# Side-chain swaps in a minibinder against a TipAS domain

The target was the TipAS antibiotic-recognition domain-containing protein of *Streptococcus phocae*.

Target sequence: MTYTSRANQKDSEQFSKEMKSIFRKFGQLSARSVTDQAVQNQVTILQNYISQEFYDCTREELAGLGAIYIADERFKEYIDQIGGPKTAEFVSRAIEHFCNQD

Starting minibinder: MKKLSYKEAFKIIEEFLKELKEEGLPPPDFFEFQVLNEDGDEVMYIRVFLPSPYFDLDEEERKKYEENEGRIQEKIEEAQKKLNEAVENAKKQ

Predicted starting complex, target first:
Amino acid sequence: MTYTSRANQKDSEQFSKEMKSIFRKFGQLSARSVTDQAVQNQVTILQNYISQEFYDCTREELAGLGAIYIADERFKEYIDQIGGPKTAEFVSRAIEHFCNQD
Amino acid sequence: MKKLSYKEAFKIIEEFLKELKEEGLPPPDFFEFQVLNEDGDEVMYIRVFLPSPYFDLDEEERKKYEENEGRIQEKIEEAQKKLNEAVENAKKQ
């Protein structure tokens, strides 16, 4: 079964607000190295937010999301609107670093 | 038996998003795939969480999303079919 969030989610507006807050924080951190603990903690926050209902968001799933954020200009541009220039690329690199750690 | 990886599955999802873009269709902000084998067992569940401007849009822009929902749903169903086929093709490797 597949969904679109507009058609099937009572709470999708709140989800959108919380996702924007997460990306805004990434923008605030974007001058730092992706290896910085605050940046890696922010990736954990994103992962935990996605995981909180029924399913753990695995590193493999998170890596796929990170790739999508920069592969499609529509998402890249919107994330950069939220967090400032090059935020989407920073998020993707931060996720990649997180997923390559033990 | 070889299994479909998340990396391979997300490649199919990226193609779906590219097809929407090429047709001028807006991307959905949240969608998911229950990937099944030929016996009907769930072998993978993928949730795609995309930040979306939908709730920032004015009435006219929202109507554009709404007018295209049927076409977007058709593309989602095509991607679902490709994911299920990829599961079966991986078994044959």

All structures and binding outcomes described here were predicted by computation, and none was measured in an assay.

## The first strand, the first helix and the loop edge

In the first step, introducing Phe33→Tyr into the binder had no appreciable effect on predicted binding. On the first strand, phenylalanine had only grazed target Met1, whereas tyrosine rested against target Thr2, and binder Phe30 gained contact with target Phe15. The starting sequence remained the best design so far.

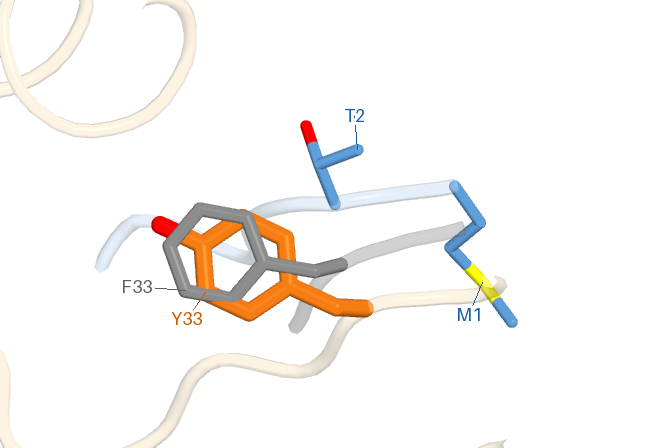
Phe33→Tyr is shown beside target Met1 and Thr2, with the old side chain in gray, the new one in orange and the target's residues in blue. The close-ups each come from a single predicted structure, whose polar contacts are dashed; the text goes by what most predictions agree on, which may be fewer bonds.

Had Lys21→Arg been made, binding would probably have been unchanged, according to the prediction. Both long, positive side chains lay against target Arg74 from the binder's first helix, and the swap was not kept.

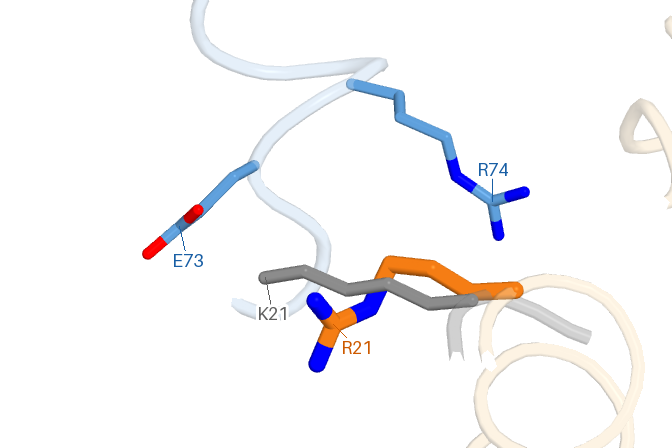
Lys21→Arg is shown with target Glu73 and Arg74.

The Lys21→Ala variant had a predicted affinity similar to that of the best design so far. Alanine scarcely reached target Arg74, suggesting that the lysine's packing contributed little. Elsewhere, binder Pro51 exchanged target Tyr69 for Met19, and binder Tyr54 left target Arg6. Lysine was retained.

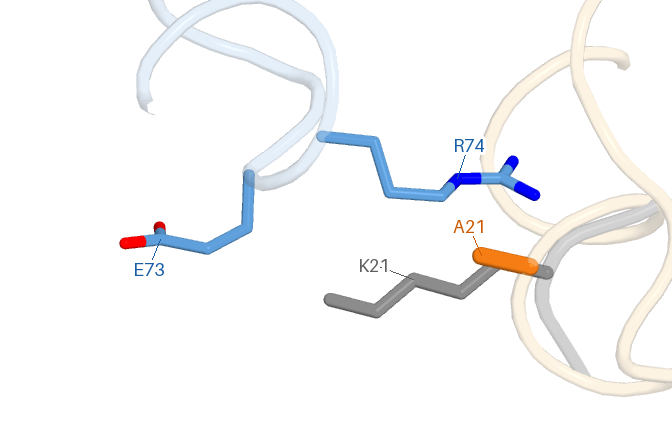
Lys21→Ala is shown with target Glu73 and Arg74.

When introduced into the loop after the binder's second strand, Asp56→Glu left modelled binding about the same. The longer acid preserved the salt bridge to target Lys20 but lost the hydrogen bond to target Tyr78, and binder Tyr54 again left target Arg6. That hydrogen bond appeared dispensable, although aspartate stayed.

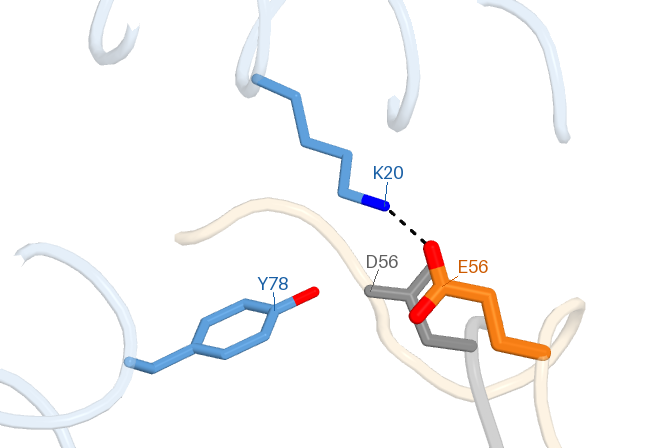
Asp56→Glu is shown with target Lys20 and Tyr78.

With Lys21→Asp, binding was expected to stay much as it was. Aspartate lay against target Arg74 without forming a salt bridge. Binder Pro51 again traded target Tyr69 for Met19, and binder Ser52 gained a backbone hydrogen bond to target Ser16. Neither length nor charge seemed to matter much at binder position 21, which remained lysine.

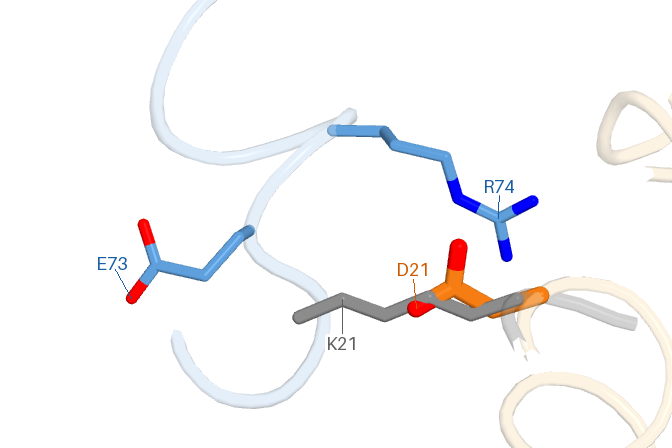
Lys21→Asp is shown with target Glu73 and Arg74.

## The central loop and the strands

The Leu50→Met/Glu69→Gln variant had a higher predicted affinity than the best design so far. In the binder's loop, Met50 kept leucine's contacts with target Tyr69 and Phe75 and also reached Ile79, while position 69 on the second helix made no lasting contact before or after. Binder Glu14 gained target Ile68, binder Pro51 moved from target Tyr69 and Ile79 to Met19 and Lys20, and binder Tyr54 left target Arg6. Flexible methionine may have fitted this hydrophobic patch better, but neither swap was tested alone. Both were carried forward.

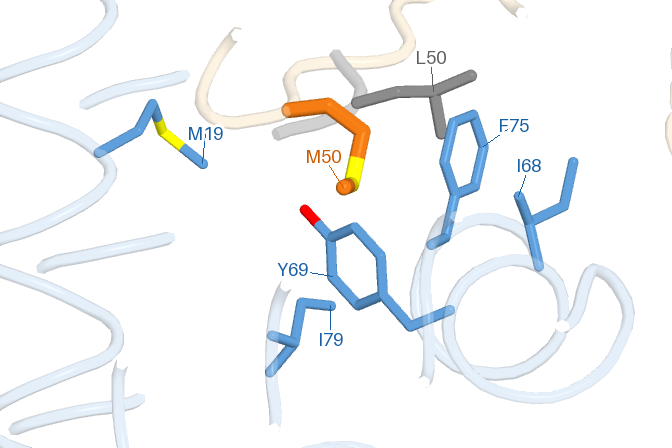
Leu50→Met is shown among target Met19, Ile68, Tyr69, Phe75 and Ile79.

Introducing Glu42→Asp/Phe55→Asn into that design impaired predicted binding. Binder Glu42 had lain against target Tyr55 and hydrogen-bonded to it, but the shorter aspartate held no stable contact. Binder Phe55 had covered target Ser12, Glu13 and Ser16, whereas asparagine only brushed Glu13. Lost reach at either loop position could have been responsible, and the pair was discarded.

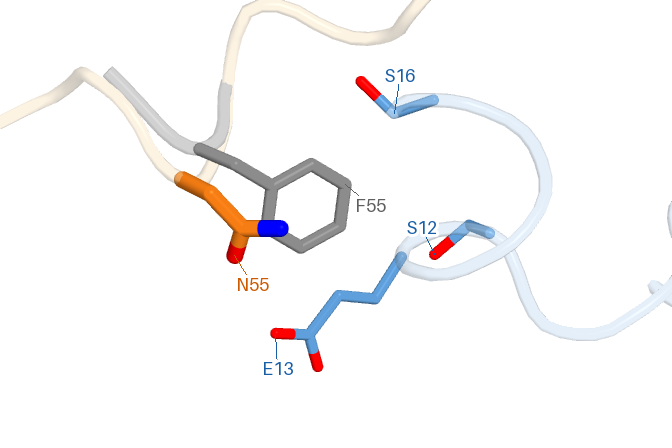
Phe55→Asn is shown with target Ser12, Glu13 and Ser16.

With Pro53→Met, binding was expected to improve. Proline in this loop had touched only target Tyr78, while methionine spanned both Tyr78 and Arg74. Binder Phe30 also gained packing against target Phe15, as did binder Asp56 against target Tyr78. The longer side chain plausibly covered more of this target helix, although a freer backbone may also have helped. The swap joined Met50 and Gln69 in the best design so far.

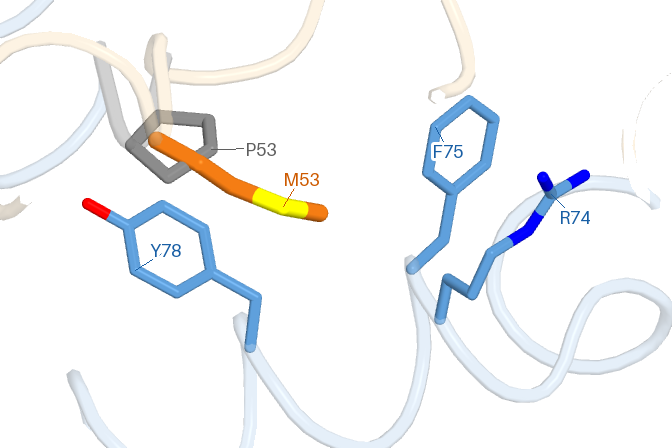
Pro53→Met is shown with target Arg74, Phe75 and Tyr78.

The Pro28→Met/Ser52→Asp variant had a far lower predicted affinity. Binder Pro28 had skimmed target Phe75, whereas Met28 lay on target Tyr3. Binder Asp52 kept serine's backbone hydrogen bond to target Tyr78 but lost the one to Ser16, instead meeting target Phe15 and forming a salt bridge with Arg6. Binder Phe10, Glu14 and Phe30 parted from target Leu65, Ile68 and Phe15, respectively. The new loop contacts may have come at the expense of established packing, and neither swap was kept.

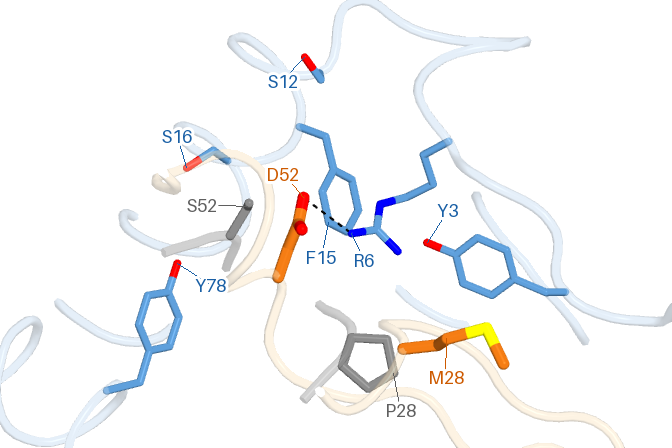
Pro28→Met/Ser52→Asp is shown with target Tyr3, Arg6, Phe15, Ser16 and Tyr78.

When placed in the second strand, Phe49→Tyr made little difference to computed binding. The ring still met target Phe15, Met19 and Ile50, and the backbone hydrogen bond to target Tyr69 persisted. A hydrogen bond to target Gln52 appeared as contact with the target's own Tyr49 disappeared, perhaps an even exchange. Phenylalanine stayed.

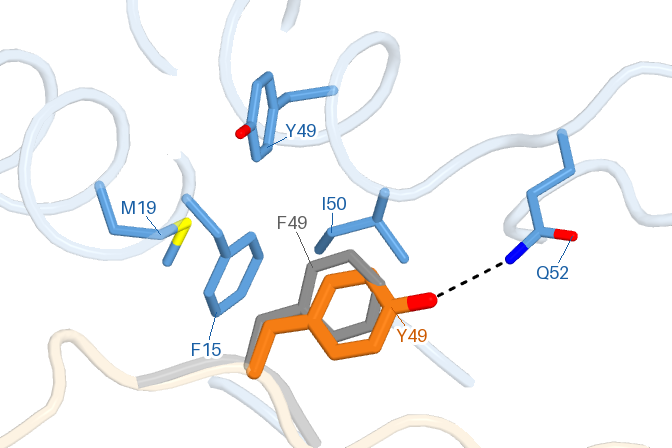
Phe49→Tyr is shown among target Phe15, Met19, Tyr49, Ile50 and Gln52.

Had Glu32→Asp been adopted, predicted binding would have been severely compromised. Glutamate on the first strand had rested on target Thr2, but aspartate only grazed Tyr3. Binder Arg47 also lost its packing on target Ile50 and its hydrogen bonds to the backbone of target Ile50 and Tyr55. Since the charge was conserved, the shorter reach may have unsettled the neighbouring strand.

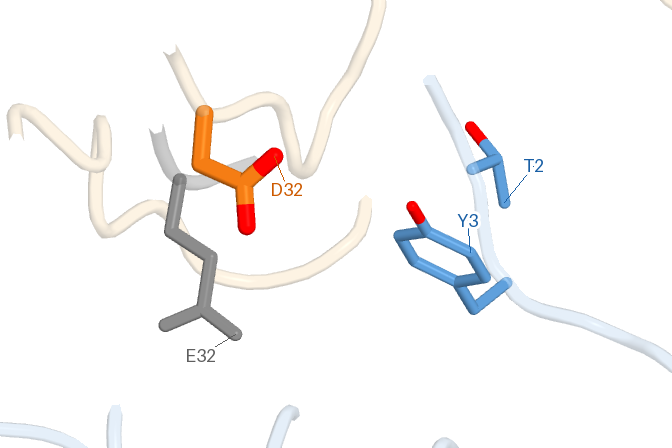
Glu32→Asp is shown with target Thr2 and Tyr3.

For Pro51→Thr/Met53→Ser, modelled affinity was far below that of the best design so far. Binder Thr51 retained target Met19, Phe23 and Tyr78 but gave up Lys20 and Ile82, and binder Ser53 kept neither of methionine's contacts. Binder Val48 gained target Ile68 and Phe75, while the first helix lost some packing. Small polar residues probably suited this largely nonpolar surface poorly, although their separate effects were unknown. Both were rejected.

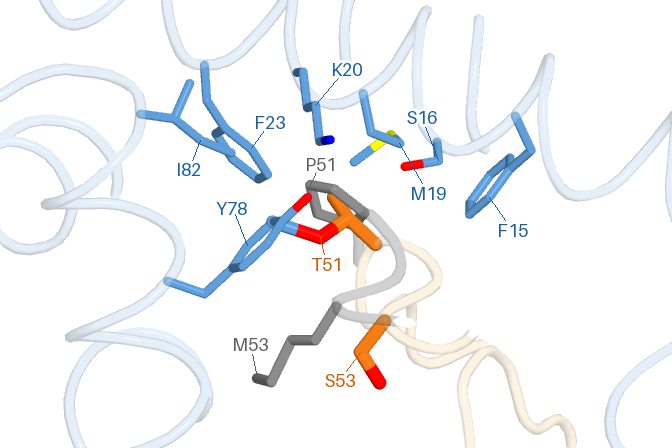
Pro51→Thr/Met53→Ser is shown with target Met19, Lys20, Phe23, Tyr78 and Ile82.

## The helices and the hydrophobic centre

Introducing Glu14→Trp greatly impaired predicted binding. Glutamate on the first helix had lain against target Ile68 and Ala71; tryptophan kept only Ala71, adding a hydrogen bond to its backbone. Despite gains around the loop, binder Phe10 lost target Glu61 and Leu65, suggesting that the helix sat less well. Glutamate was retained.

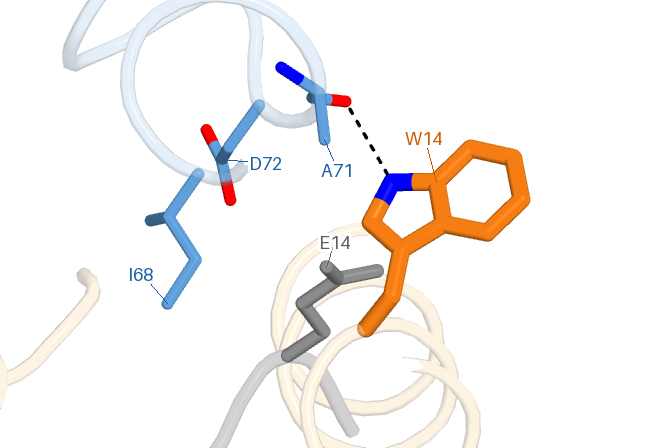
Glu14→Trp is shown with target Ile68, Ala71 and Asp72.

With Tyr65→Glu, binding was expected to be much weaker. Tyrosine on the second helix had leaned against target Arg6, whereas glutamate found no steady partner despite its complementary charge. Binder Phe10, Glu14 and Phe30 also lost packing. The arginine may have been better served by a broad aromatic surface, and the swap was dropped.

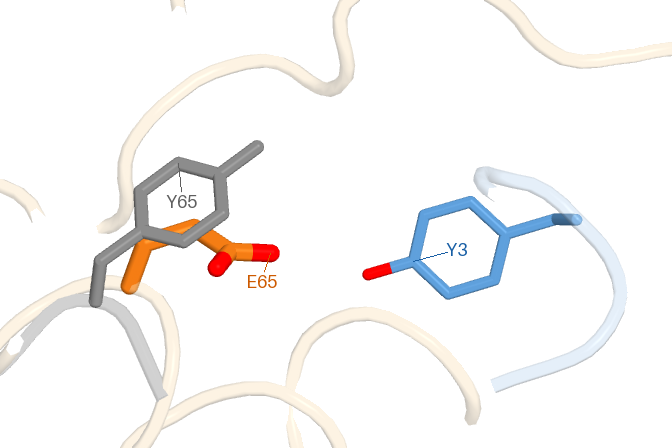
Tyr65→Glu is shown with target Tyr3, with the old binder laid onto the new pose.

The Leu17→Phe/Glu32→Lys variant had a much lower computed affinity. On the binder's first helix, Phe17 kept target Ile68 and Phe75 but lost Asp72 and the backbone hydrogen bond to Arg74, while binder Lys32 lost target Thr2. The binder shifted, and its Lys21 left target Arg74 for a salt bridge with Glu73. Either the bulkier ring or the reversed charge could have caused the decline, and neither was carried forward.

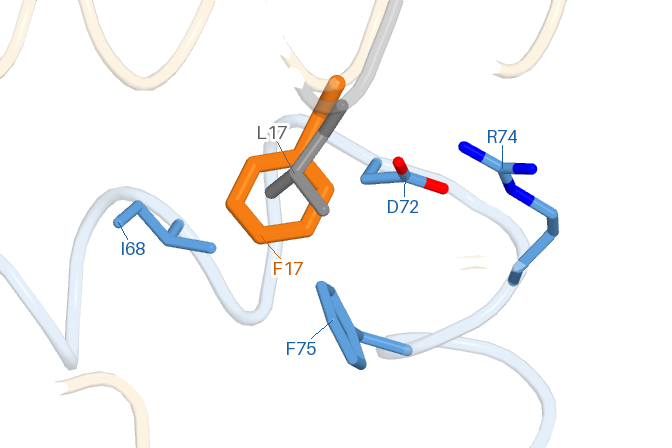
Leu17→Phe is shown with target Ile68, Asp72, Arg74 and Phe75.

When introduced into the second strand, Phe49→Leu weakened modelled binding. Leucine held target Phe15 and Ile50 and reached Phe54, but lost target Met19, Tyr49 and the backbone hydrogen bond to Tyr69. Binder Phe30 also left target Phe15. Because tyrosine had been tolerated, the pocket appeared to prefer an aromatic ring, and phenylalanine remained.

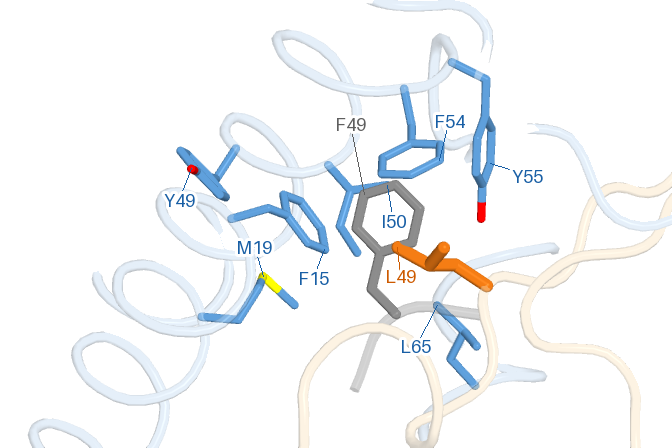
Phe49→Leu is shown among target Phe15, Met19, Tyr49, Ile50 and Phe54.

Had Pro51→Ser been kept, predicted binding would have suffered. Proline had nestled among target Met19, Lys20, Phe23, Tyr78 and Ile82, whereas serine met only Phe75. The binder moved on the target, gaining contacts through its strands and losing some along its first helix. Proline's ring probably supplied both nonpolar surface and a constraint on the loop.

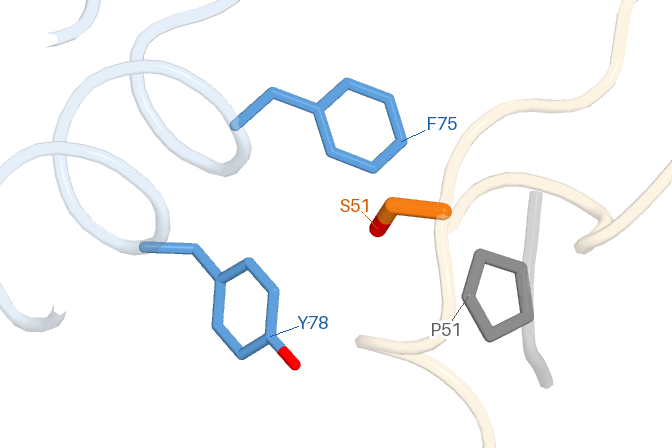
Pro51→Ser is shown with target Phe75 and Tyr78, with the old binder laid onto the new pose.

For Glu14→Leu, predicted affinity was far lower than for the best design so far. Leucine touched target Ile68 and Ala71 just as glutamate had, so the local contacts did not explain the result. The binder shifted, however, and as with tryptophan its Phe10 lost target Glu61 and Leu65 and its Phe30 lost target Phe15. A hydrophobic residue here may have encouraged a less favorable placement, and the swap was rejected.

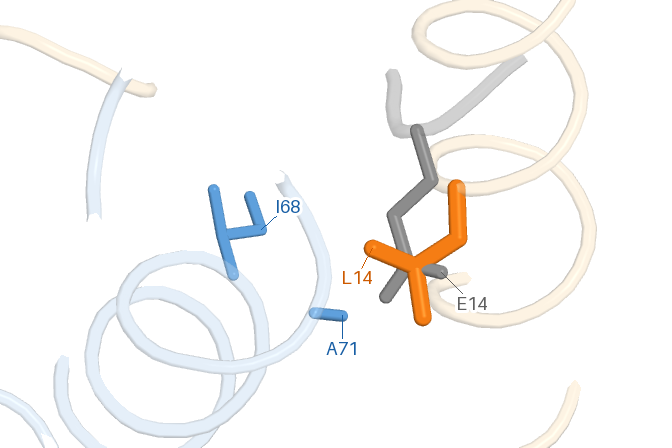
Glu14→Leu is shown with target Ile68 and Ala71.

## The interface as a whole

The best design overall carried Leu50→Met/Pro53→Met/Glu69→Gln. It was predicted to bind far better than the starting design, and its interface was modelled with confidence.

Final sequence: MKKLSYKEAFKIIEEFLKELKEEGLPPPDFFEFQVLNEDGDEVMYIRVFMPSMYFDLDEEERKKYEENQGRIQEKIEEAQKKLNEAVENAKKQ

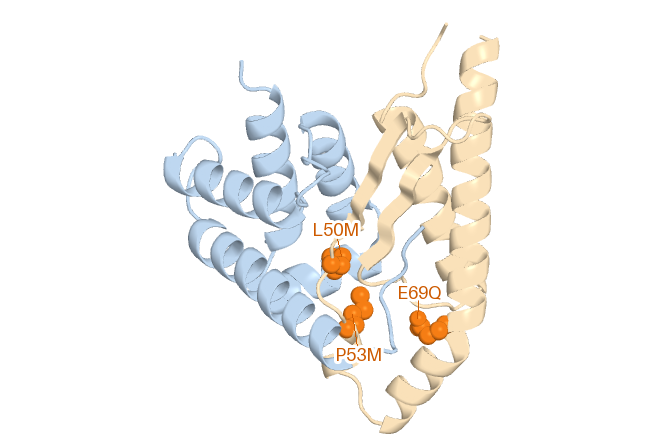
The final complex is shown with the target in pale blue, the binder in pale orange and the side chains that differ from the start as orange spheres.

The predictions favored a binder with a hydrophobic strand end and loop. This meant an aromatic ring at position 49 against target Phe15, Met19 and Ile50, proline at 51 against target Phe23 and Tyr78, and methionine at 53 across target Arg74 and Tyr78. Binder Met50 was supported only together with Gln69, which hydrogen-bonded to target Tyr3 in the final complex. Around this centre, the predictions favored glutamate at binder positions 14 and 32 and tyrosine at 65, while the case for Leu17, Pro28, Glu42, Ser52 and Phe55 rested on paired swaps. Binder Phe10 and Arg47 were never varied, but many weaker predictions involved the loss of their contacts.

Binder position 21 tolerated varied size and charge, and positions 33 and 56 accepted conservative swaps. The predictions disfavored large hydrophobic residues at binder position 14, a shorter acid at 32, leucine at 49, serine at 51 and glutamate at 65. More generally, they favored added nonpolar coverage from the loop that left the first helix's packing against target Leu65 and Ile68 intact.